# Replacements in a nanobody directed at a CdiI immunity protein

The target was a CdiI immunity protein domain-containing protein from Gammaproteobacteria, possibly a single domain of it: MKDFINIHDYIISSEIVGDWDGQEEEVTDRINSMIHQAYNMFPEDVSTESAEKLFDELWAAVAGQEFVIEAEYDELESWLDTFVRQKLDEIEYD

The starting binder was a nanobody of 125 residues: QVQLQESGGGTVQPGGSLKLSCSAAPEIAAAAKNMGWFRQAPGQEREFVAGIYWREGYAYYADSVKGRFTISRDNAMNAVYLQMNSVKAEDTAVYYCAATTSLFILRSSEEYDYWGQGTQVTVSS

The two are predicted to dock like this:
């Protein structure tokens, strides 16, 4: 159930994003923004296991990736929407 | 129509505490994804103080206030708060409540859509 997911457990710190030559706060902000939006896209009956898997896959997709900082906000939002919808469909099948 | 309304400003001694409140109109409370506080001292640009994800409650801060100020919200009351502790002379400013429909954490005033009229905070010896 979505209500049992504590999103604060998935929020990252600037210490784990790597070296971005002074852009670490912005990269961290963008990733945490995407984590919040992914949470908002979860169906009310999402399991904690499925949510954790999606958050892990999101991190794997964005960690160290230049598009996180280079994309416009609209482009990043569109990418995230597609990513989350695709992953939610895959989890339901599994 | 009144969109955001701040209250709680006043005079406080250095090292003291003050709590600001912001009331959001129902349409703003329904639309906002992030809410925050900015401040502006005379002759300065409006600067970010603190923000919060309206629904989730995740808070983020400017470095200058981290550890001293706490942003919080009450979704039932359509309210956002700024608890100011250990205040300093440089905290003297007009404080503005702001809201955005962006899903992103934004620390620049140009990125916020809705604004209150401001409330004066004065830190005086």
């Amino acid at each position: 159930m979505k209500d049992f997911i504590n999103i604060h457990d998935y929020i990252i710190s600037s210490e784990i994003v790597g070296d971005w030559d002074g852009q670490e706060e912005e990269v961290t902000d963008r990733i945490n923004s995407m984590i919040h939006q992914a949470y908002n896209m979860f169906p009310e009956d999402v399991s904690t296991e499925s949510a954790e898997k999606l958050f892990d896959e999101l991190w794997a997709a964005v960690a160290g990736q230049e598009f996180v900082i280079e994309a416009e906000y609209d482009e990043l939002e569109s990418w995230l929407d597609t990513f989350v919808r695709q992953k939610l469909d895959e989890i339901e099948y599994d | 129509q009144v969109q955001l309304q701040e209250s709680g400003g006043g005079t406080v001694q250095p090292g003291g505490s003050l709590k600001l409140s912001c009331s959001a109109a129902p349409e703003i409370a329904a639309a906002a994804k992030n809410m925050g506080w900015f401040r502006q001292a005379p002759g300065q640009e409006r600067e970010f103080v603190a923000g919060i994800y309206w629904r989730e409650g995740y808070a983020y801060y400017a470095d200058s206030v981290k550890g001293r100020f706490t942003i919080s919200r009450d979704n039932a009351m359509n309210a956002v708060y700024l608890q100011m502790n250990s205040v300093k002379a440089e905290d003297t400013a007009v404080y503005y409540c702001a809201a955005t429909t962006s899903l992103f954490i934004l620390r620049s005033s140009e990125e916020y859509d809705y604004w209150g009229q401001g409330t004066q905070v004065t830190v005086s010896s």

Residues are numbered sequentially along each chain, not by an antibody scheme. All structures and all shifts in binding came from computation, and no experiment checked them.

The site was mostly helical. The binder's CDR2 lay against target Ile7, His8, Ile11, Ser33, His36 and Asn40. Its CDR3 reached from acidic Glu25 and Asp29, past Ser33 and Gln37, to Tyr73, Leu76 and Glu77. Each mutant was built from, and compared with, the best design so far, called the incumbent.

## Ile105→Lys

Replacing Ile105 in CDR3 with lysine made predicted affinity fall sharply. The isoleucine had packed against target Asp29 while its backbone hydrogen-bonded to target Ser33. Lysine might have paired with the aspartate, but the mutant could not be placed reliably. Compact hydrophobic packing probably mattered more here than a complementary charge.

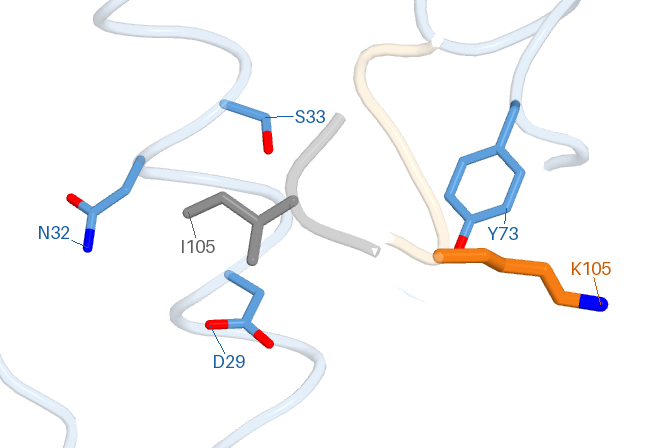
Ile105→Lys overlaid on the earlier pose near target Asp29, Asn32, Ser33 and Tyr73, with the old side chain gray, the new one orange and target residues blue. Dashes in these pictures mark polar contacts in a single prediction; the text counts only contacts that most of the models share.

## Phe104→Leu

With Phe104→Leu in CDR3, the modelled interaction got weaker. The phenyl ring had rested on target Ser33, Tyr73 and Leu76, and no dependable pose emerged without it. Leucine is also hydrophobic, but presumably lacked the broad, flat face needed to cover this patch.

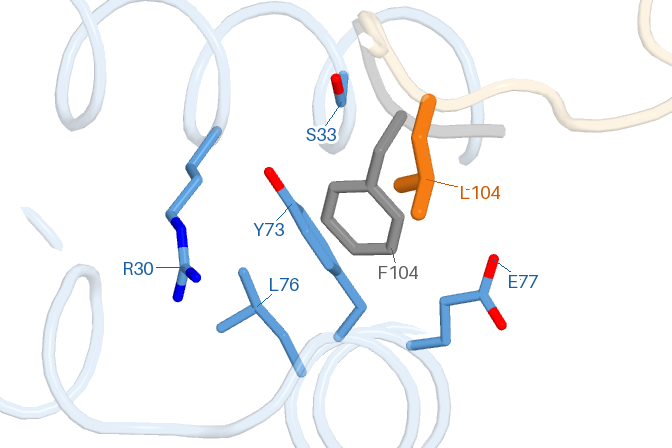
Phe104→Leu beside target Arg30, Ser33, Tyr73, Leu76 and Glu77.

## Ser108→Arg

Ser108→Arg, also in CDR3, was expected to enhance affinity, and the mutant became the incumbent. Serine had made no lasting contact, whereas arginine just reached target Glu26 and Tyr73. No salt bridge appeared, so any benefit may have come from general attraction to an acidic surface.

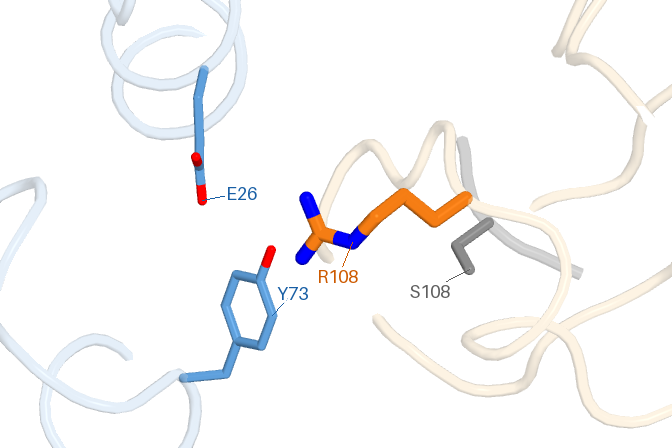
Ser108→Arg with target Glu26 and Tyr73.

## Ile28→Val, Glu56→Ser and Phe104→Trp

The modelled interface improved when Ile28→Val, Glu56→Ser and Phe104→Trp were combined, and all three were carried forward. Position 28, in CDR1, stayed clear of the target. In CDR2, Glu56 had packed on target His36 and hydrogen-bonded to Asn40; the smaller serine instead bonded to His36 and, through its backbone, to His8.

Trp104 kept the phenylalanine's partners and extended across target Arg30, Met34, Gln37 and Glu77, also hydrogen-bonding to Glu77. A larger ring with a hydrogen-bond donor plausibly suited this partly polar patch, although its contribution was not isolated.

Elsewhere, binder Tyr58 left target His8 and bonded to Asn32, and binder Leu103 shifted from Glu77 to Asn40. Framework Lys66 formed a salt bridge with target Glu25.

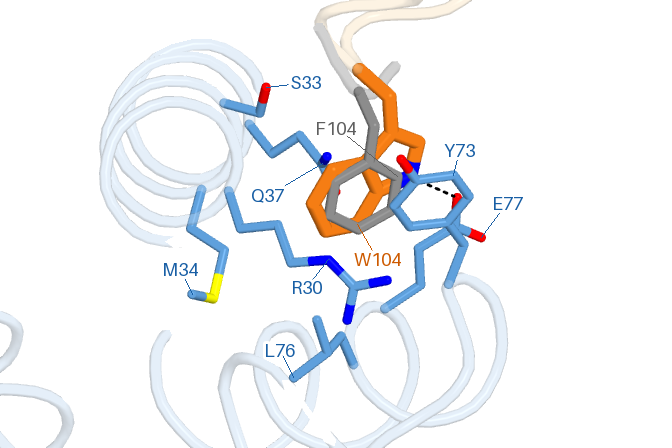
Phe104→Trp among target Arg30, Ser33, Met34, Gln37, Tyr73, Leu76 and Glu77.

## Ala31→Val

Predicted affinity was essentially unchanged by Ala31→Val in CDR1, so the incumbent stayed. Neither side chain engaged the target. The salt bridge from binder Lys66 to target Glu25 disappeared, suggesting that it contributed little.

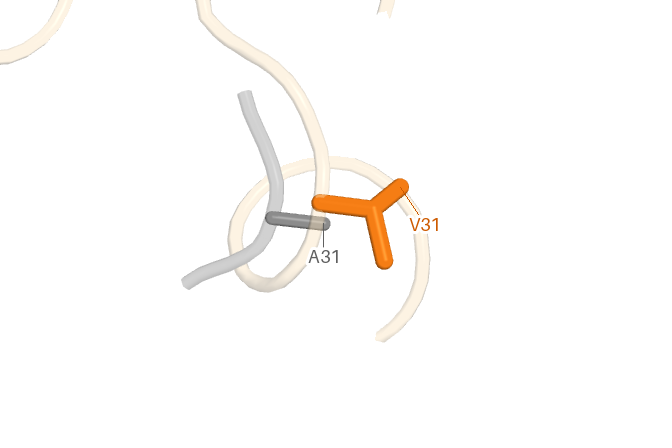
Ala31→Val, with no target residue near enough to be drawn.

## Tyr58→Val, Ile105→Pro and Leu106→Ser

Together, Tyr58→Val, Ile105→Pro and Leu106→Ser made the modelled interaction much weaker, and no credible pose remained. Tyr58 had covered target Ile11 and His36 and bonded to Asn32, a span probably beyond valine. Proline lacks an amide hydrogen and constrains the backbone, which could have disturbed the bond from position 105 to target Ser33. Serine removed the hydrophobic side chain that had met target Tyr73. Any of these could have been responsible.

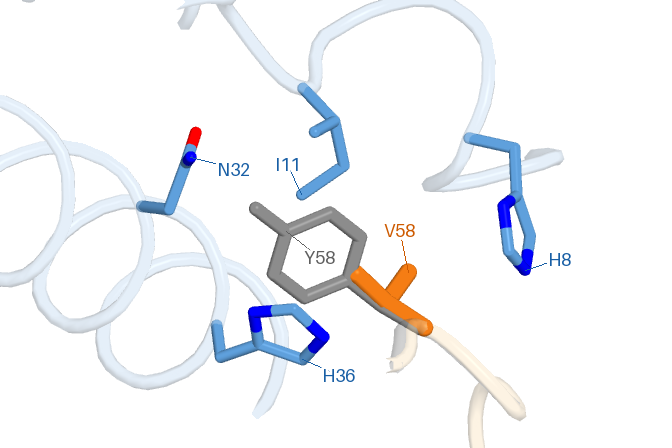
Tyr58→Val superimposed on the earlier pose, with target His8, Ile11, Asn32 and His36.

## Arg55→Asn

Arg55→Asn in CDR2 raised predicted affinity and was retained. Neither residue held a steady contact with the target. Binder Tyr58 regained packing on target His8, while Lys66 lost its salt bridge to target Glu25. The loop may have settled differently, but the contacts offered no clear explanation.

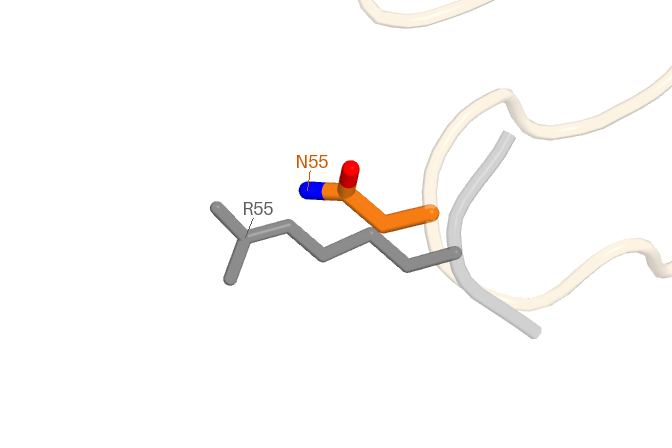
Arg55→Asn, with no target residue within drawing range.

## Ser56→Arg

The modelled interface deteriorated greatly with Ser56→Arg. The hydrogen bonds to target His8 and His36 gave way to packing and a hydrogen bond with target Tyr39. In the other loop, binder Trp104 lost its contact with target Gln37 and its bond to Glu77. The long side chain probably could not settle where serine had, and may have shifted the whole binder.

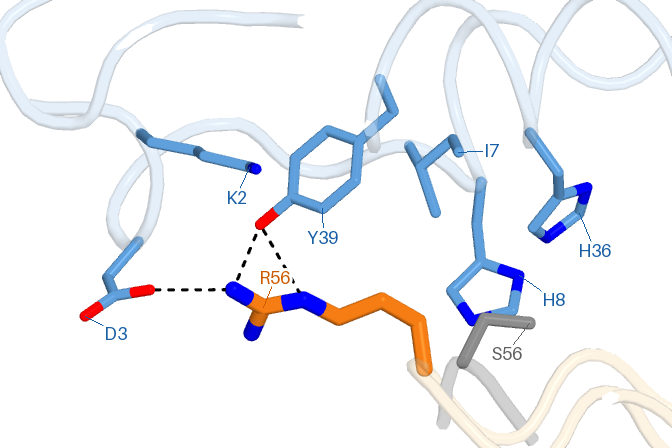
Ser56→Arg near target Ile7, His8, His36 and Tyr39.

## Tyr53→Thr

Tyr53→Thr in CDR2 was expected to reduce affinity substantially. Tyrosine had hydrogen-bonded to target Ser33 and packed against His36, whereas threonine only grazed His36. Both carry a hydroxyl, so the position apparently also needed the reach and surface of the ring.

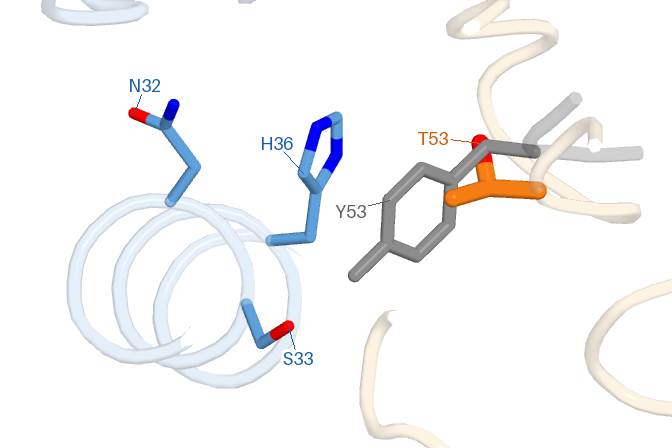
Tyr53→Thr with target Asn32, Ser33 and His36.

## Asn34→Gln, Ser109→Ala and Tyr112→Trp

Predicted affinity rose with Asn34→Gln in CDR1 and Ser109→Ala and Tyr112→Trp in CDR3, giving a new incumbent. None of these positions made persistent contact with the target before or after. They may have supported the loops from within the nanobody, but the contacts neither explained the gain nor singled out a replacement.

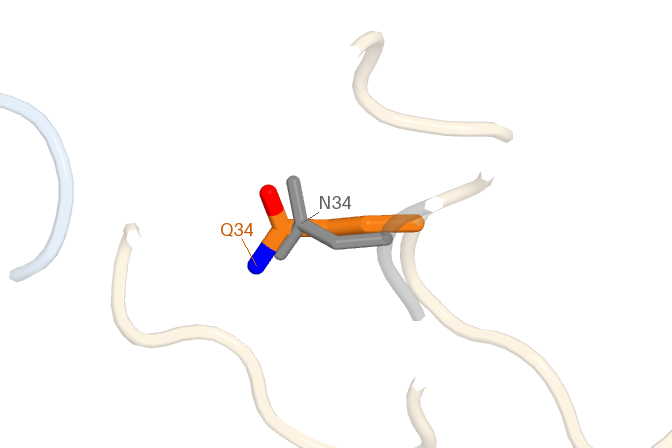
Asn34→Gln, with no target residue close enough to appear.

## Tyr53→Ala, Gly57→Trp and Glu111→Gly

Combining Tyr53→Ala, Gly57→Trp and Glu111→Gly left the modelled interaction far weaker, with no trustworthy pose. Alanine removed the tyrosine that had engaged target Ser33 and His36, a loss already costly with threonine. Tryptophan added bulk to CDR2 where glycine had brushed target His8, and Gly111 may have loosened CDR3 where glutamate had skimmed target Tyr73. Their separate effects were unknown.

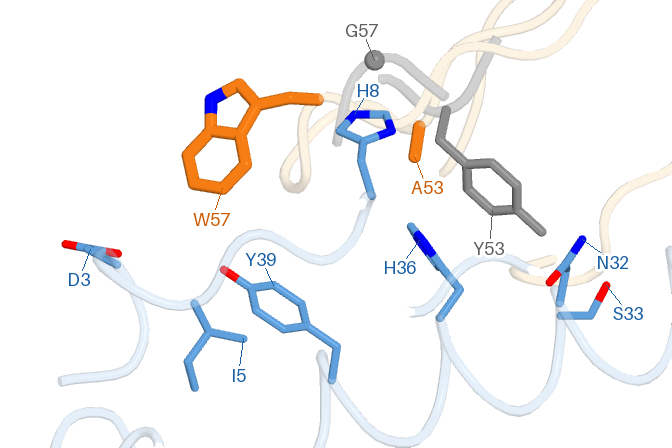
Tyr53→Ala and Gly57→Trp near target His8, Asn32, Ser33, His36 and Tyr39.

## Tyr53→Ile, Ile105→Leu and Leu106→Ile

A large fall in predicted affinity followed Tyr53→Ile, Ile105→Leu and Leu106→Ile. Ile53 still packed on target His36 but had no hydroxyl to offer Ser33. Leu105 preserved both the packing on target Asp29 and the backbone bond to Ser33, while Ile106 kept only a marginal contact with target Tyr73. The contacts therefore pointed toward positions 53 and 106, and suggested that hydrophobicity alone was insufficient.

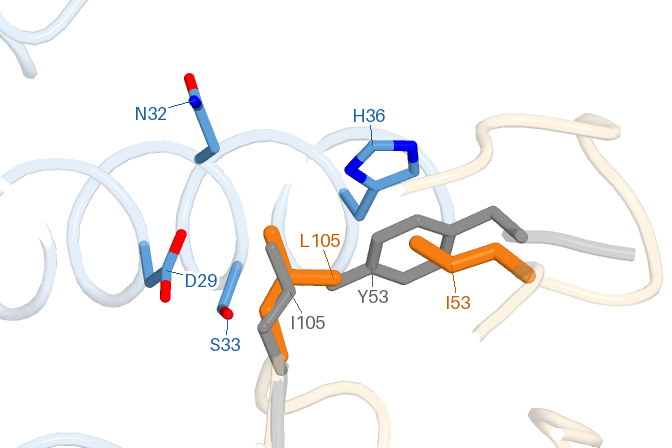
Ile105→Leu and Tyr53→Ile with target Asp29, Asn32, Ser33 and His36.

## Lys33→Asn, Trp104→Leu and Ile105→Thr

With Lys33→Asn, Trp104→Leu and Ile105→Thr, the modelled interface deteriorated severely and the binder's placement became uncertain. Lys33, in CDR1, had only lightly touched target Asn40. Leucine replaced the ring that had spread from target Arg30 to Glu77, and threonine put a smaller, more polar group where isoleucine had met target Asp29. Losing the ring was a likely contributor, since leucine alone had already fared poorly at 104.

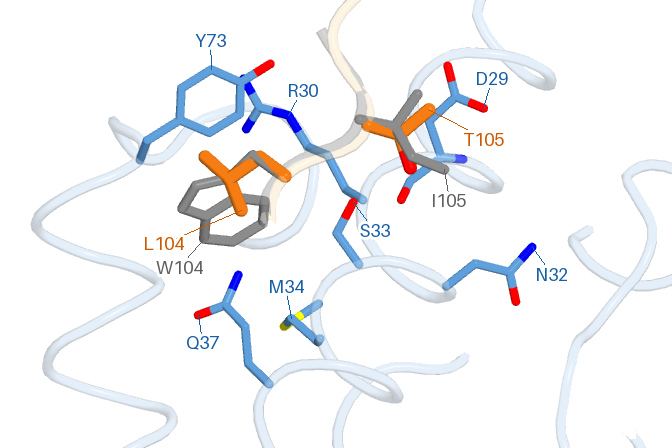
Trp104→Leu and Ile105→Thr laid onto the earlier pose, with target Asp29, Arg30, Ser33, Met34, Gln37 and Tyr73.

## Leu106→Gln

Leu106→Gln lowered predicted affinity. Both side chains packed against target Tyr73, so no lost contact accounted for the fall. Burying a polar amide against the aromatic ring was probably less favorable than burying leucine.

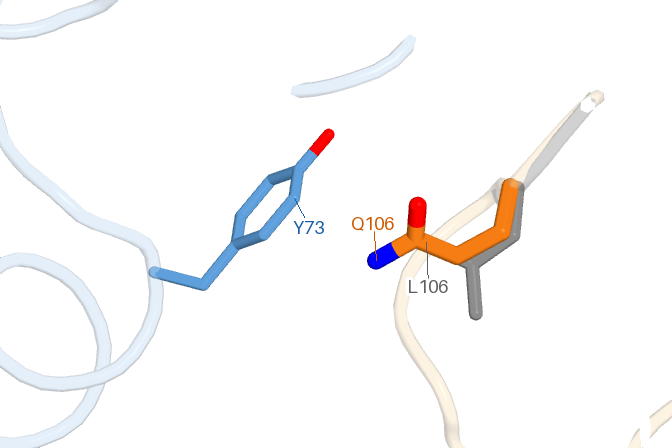
Leu106→Gln beside target Tyr73.

## Tyr58→Ile

The modelled interaction got much weaker with Tyr58→Ile. Isoleucine packed against target Ile7 and His8 as well as Ile11 and His36, but gave up the hydrogen bond to Asn32. Binder Tyr53 also lost its bond to target Ser33, and Ser56 its backbone bond to target His8. Tyr58 thus seemed to position its neighbors, a role that wider packing did not replace.

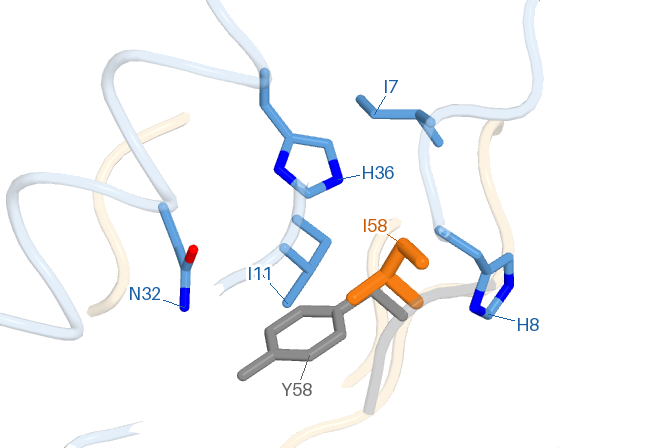
Tyr58→Ile among target Ile7, His8, Ile11, Asn32 and His36.

## Gly57→Leu, Tyr58→Arg and Leu103→Ile

Gly57→Leu, Tyr58→Arg and Leu103→Ile were together expected to reduce affinity greatly. Leu57 lost glycine's faint contact with target His8. Arg58 still packed on target Ile11 and His36 but bonded to His8 instead of Asn32, and Ile103 kept target Gln37 while exchanging Asn40 for Glu77.

Binder Trp104 slipped off target Gln37, and the bonds from Tyr53 to target Ser33 and from the Ser56 backbone to target His8 broke again. That repetition implicated the loss of Tyr58 without clearing the other replacements.

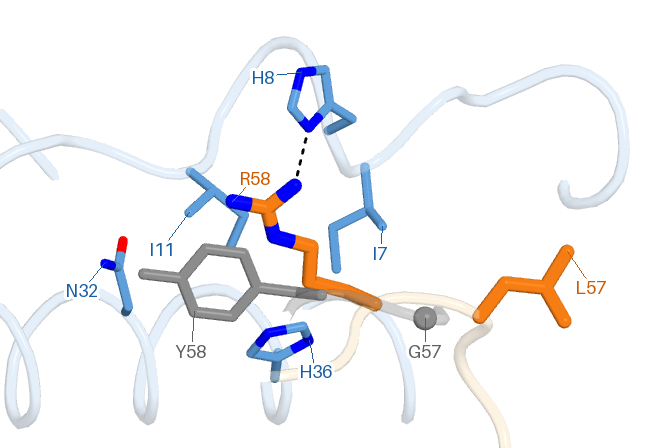
Tyr58→Arg and Gly57→Leu with target Ile7, His8, Ile11, Asn32 and His36.

## The final design

The best design overall carried Ile28→Val, Asn34→Gln, Arg55→Asn, Glu56→Ser, Phe104→Trp, Ser108→Arg, Ser109→Ala and Tyr112→Trp. Its interface was modelled with confidence, and its predicted affinity was far above that of the starting nanobody.

Its sequence was: QVQLQESGGGTVQPGGSLKLSCSAAPEVAAAAKQMGWFRQAPGQEREFVAGIYWNSGYAYYADSVKGRFTISRDNAMNAVYLQMNSVKAEDTAVYYCAATTSLWILRRAEEWDYWGQGTQVTVSS

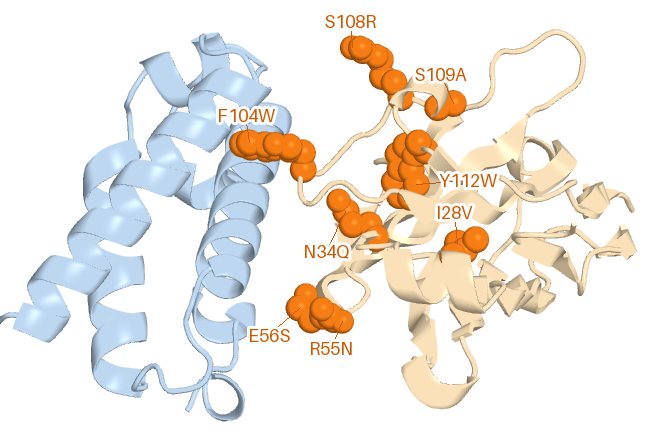
The whole final complex, with the target pale blue, the binder pale orange and the side chains that differ from the start as orange spheres.

## What this target wants from a binder

In CDR2, the predictions favored tyrosines at 53 and 58, with their rings against target His36 and hydrogen bonds to Ser33 and Asn32, respectively. Between them, a small polar serine at 56 suited target His8 and His36.

In CDR3, they favored a large aromatic at 104, with tryptophan covering the patch around target Met34, Tyr73 and Leu76. Aliphatic residues flanked it: Leu103 on target Gln37 and Asn40, Ile105 on Asp29 with a backbone bond to Ser33, and Leu106 on Tyr73. Binder Arg107 formed salt bridges with target Glu25 and Asp29, although it was never varied, and arginine was preferred to serine at 108. Framework Asp63 remained near the like-charged target Glu25, an untested possible liability.

The predictions argued against giving up either tyrosine, shrinking the ring at 104 to leucine, or placing arginine at 56, lysine at 105 or glutamine at 106. Despite the target's acidity, added positive charge was favored only at the edge of the interface, where it displaced no established contact.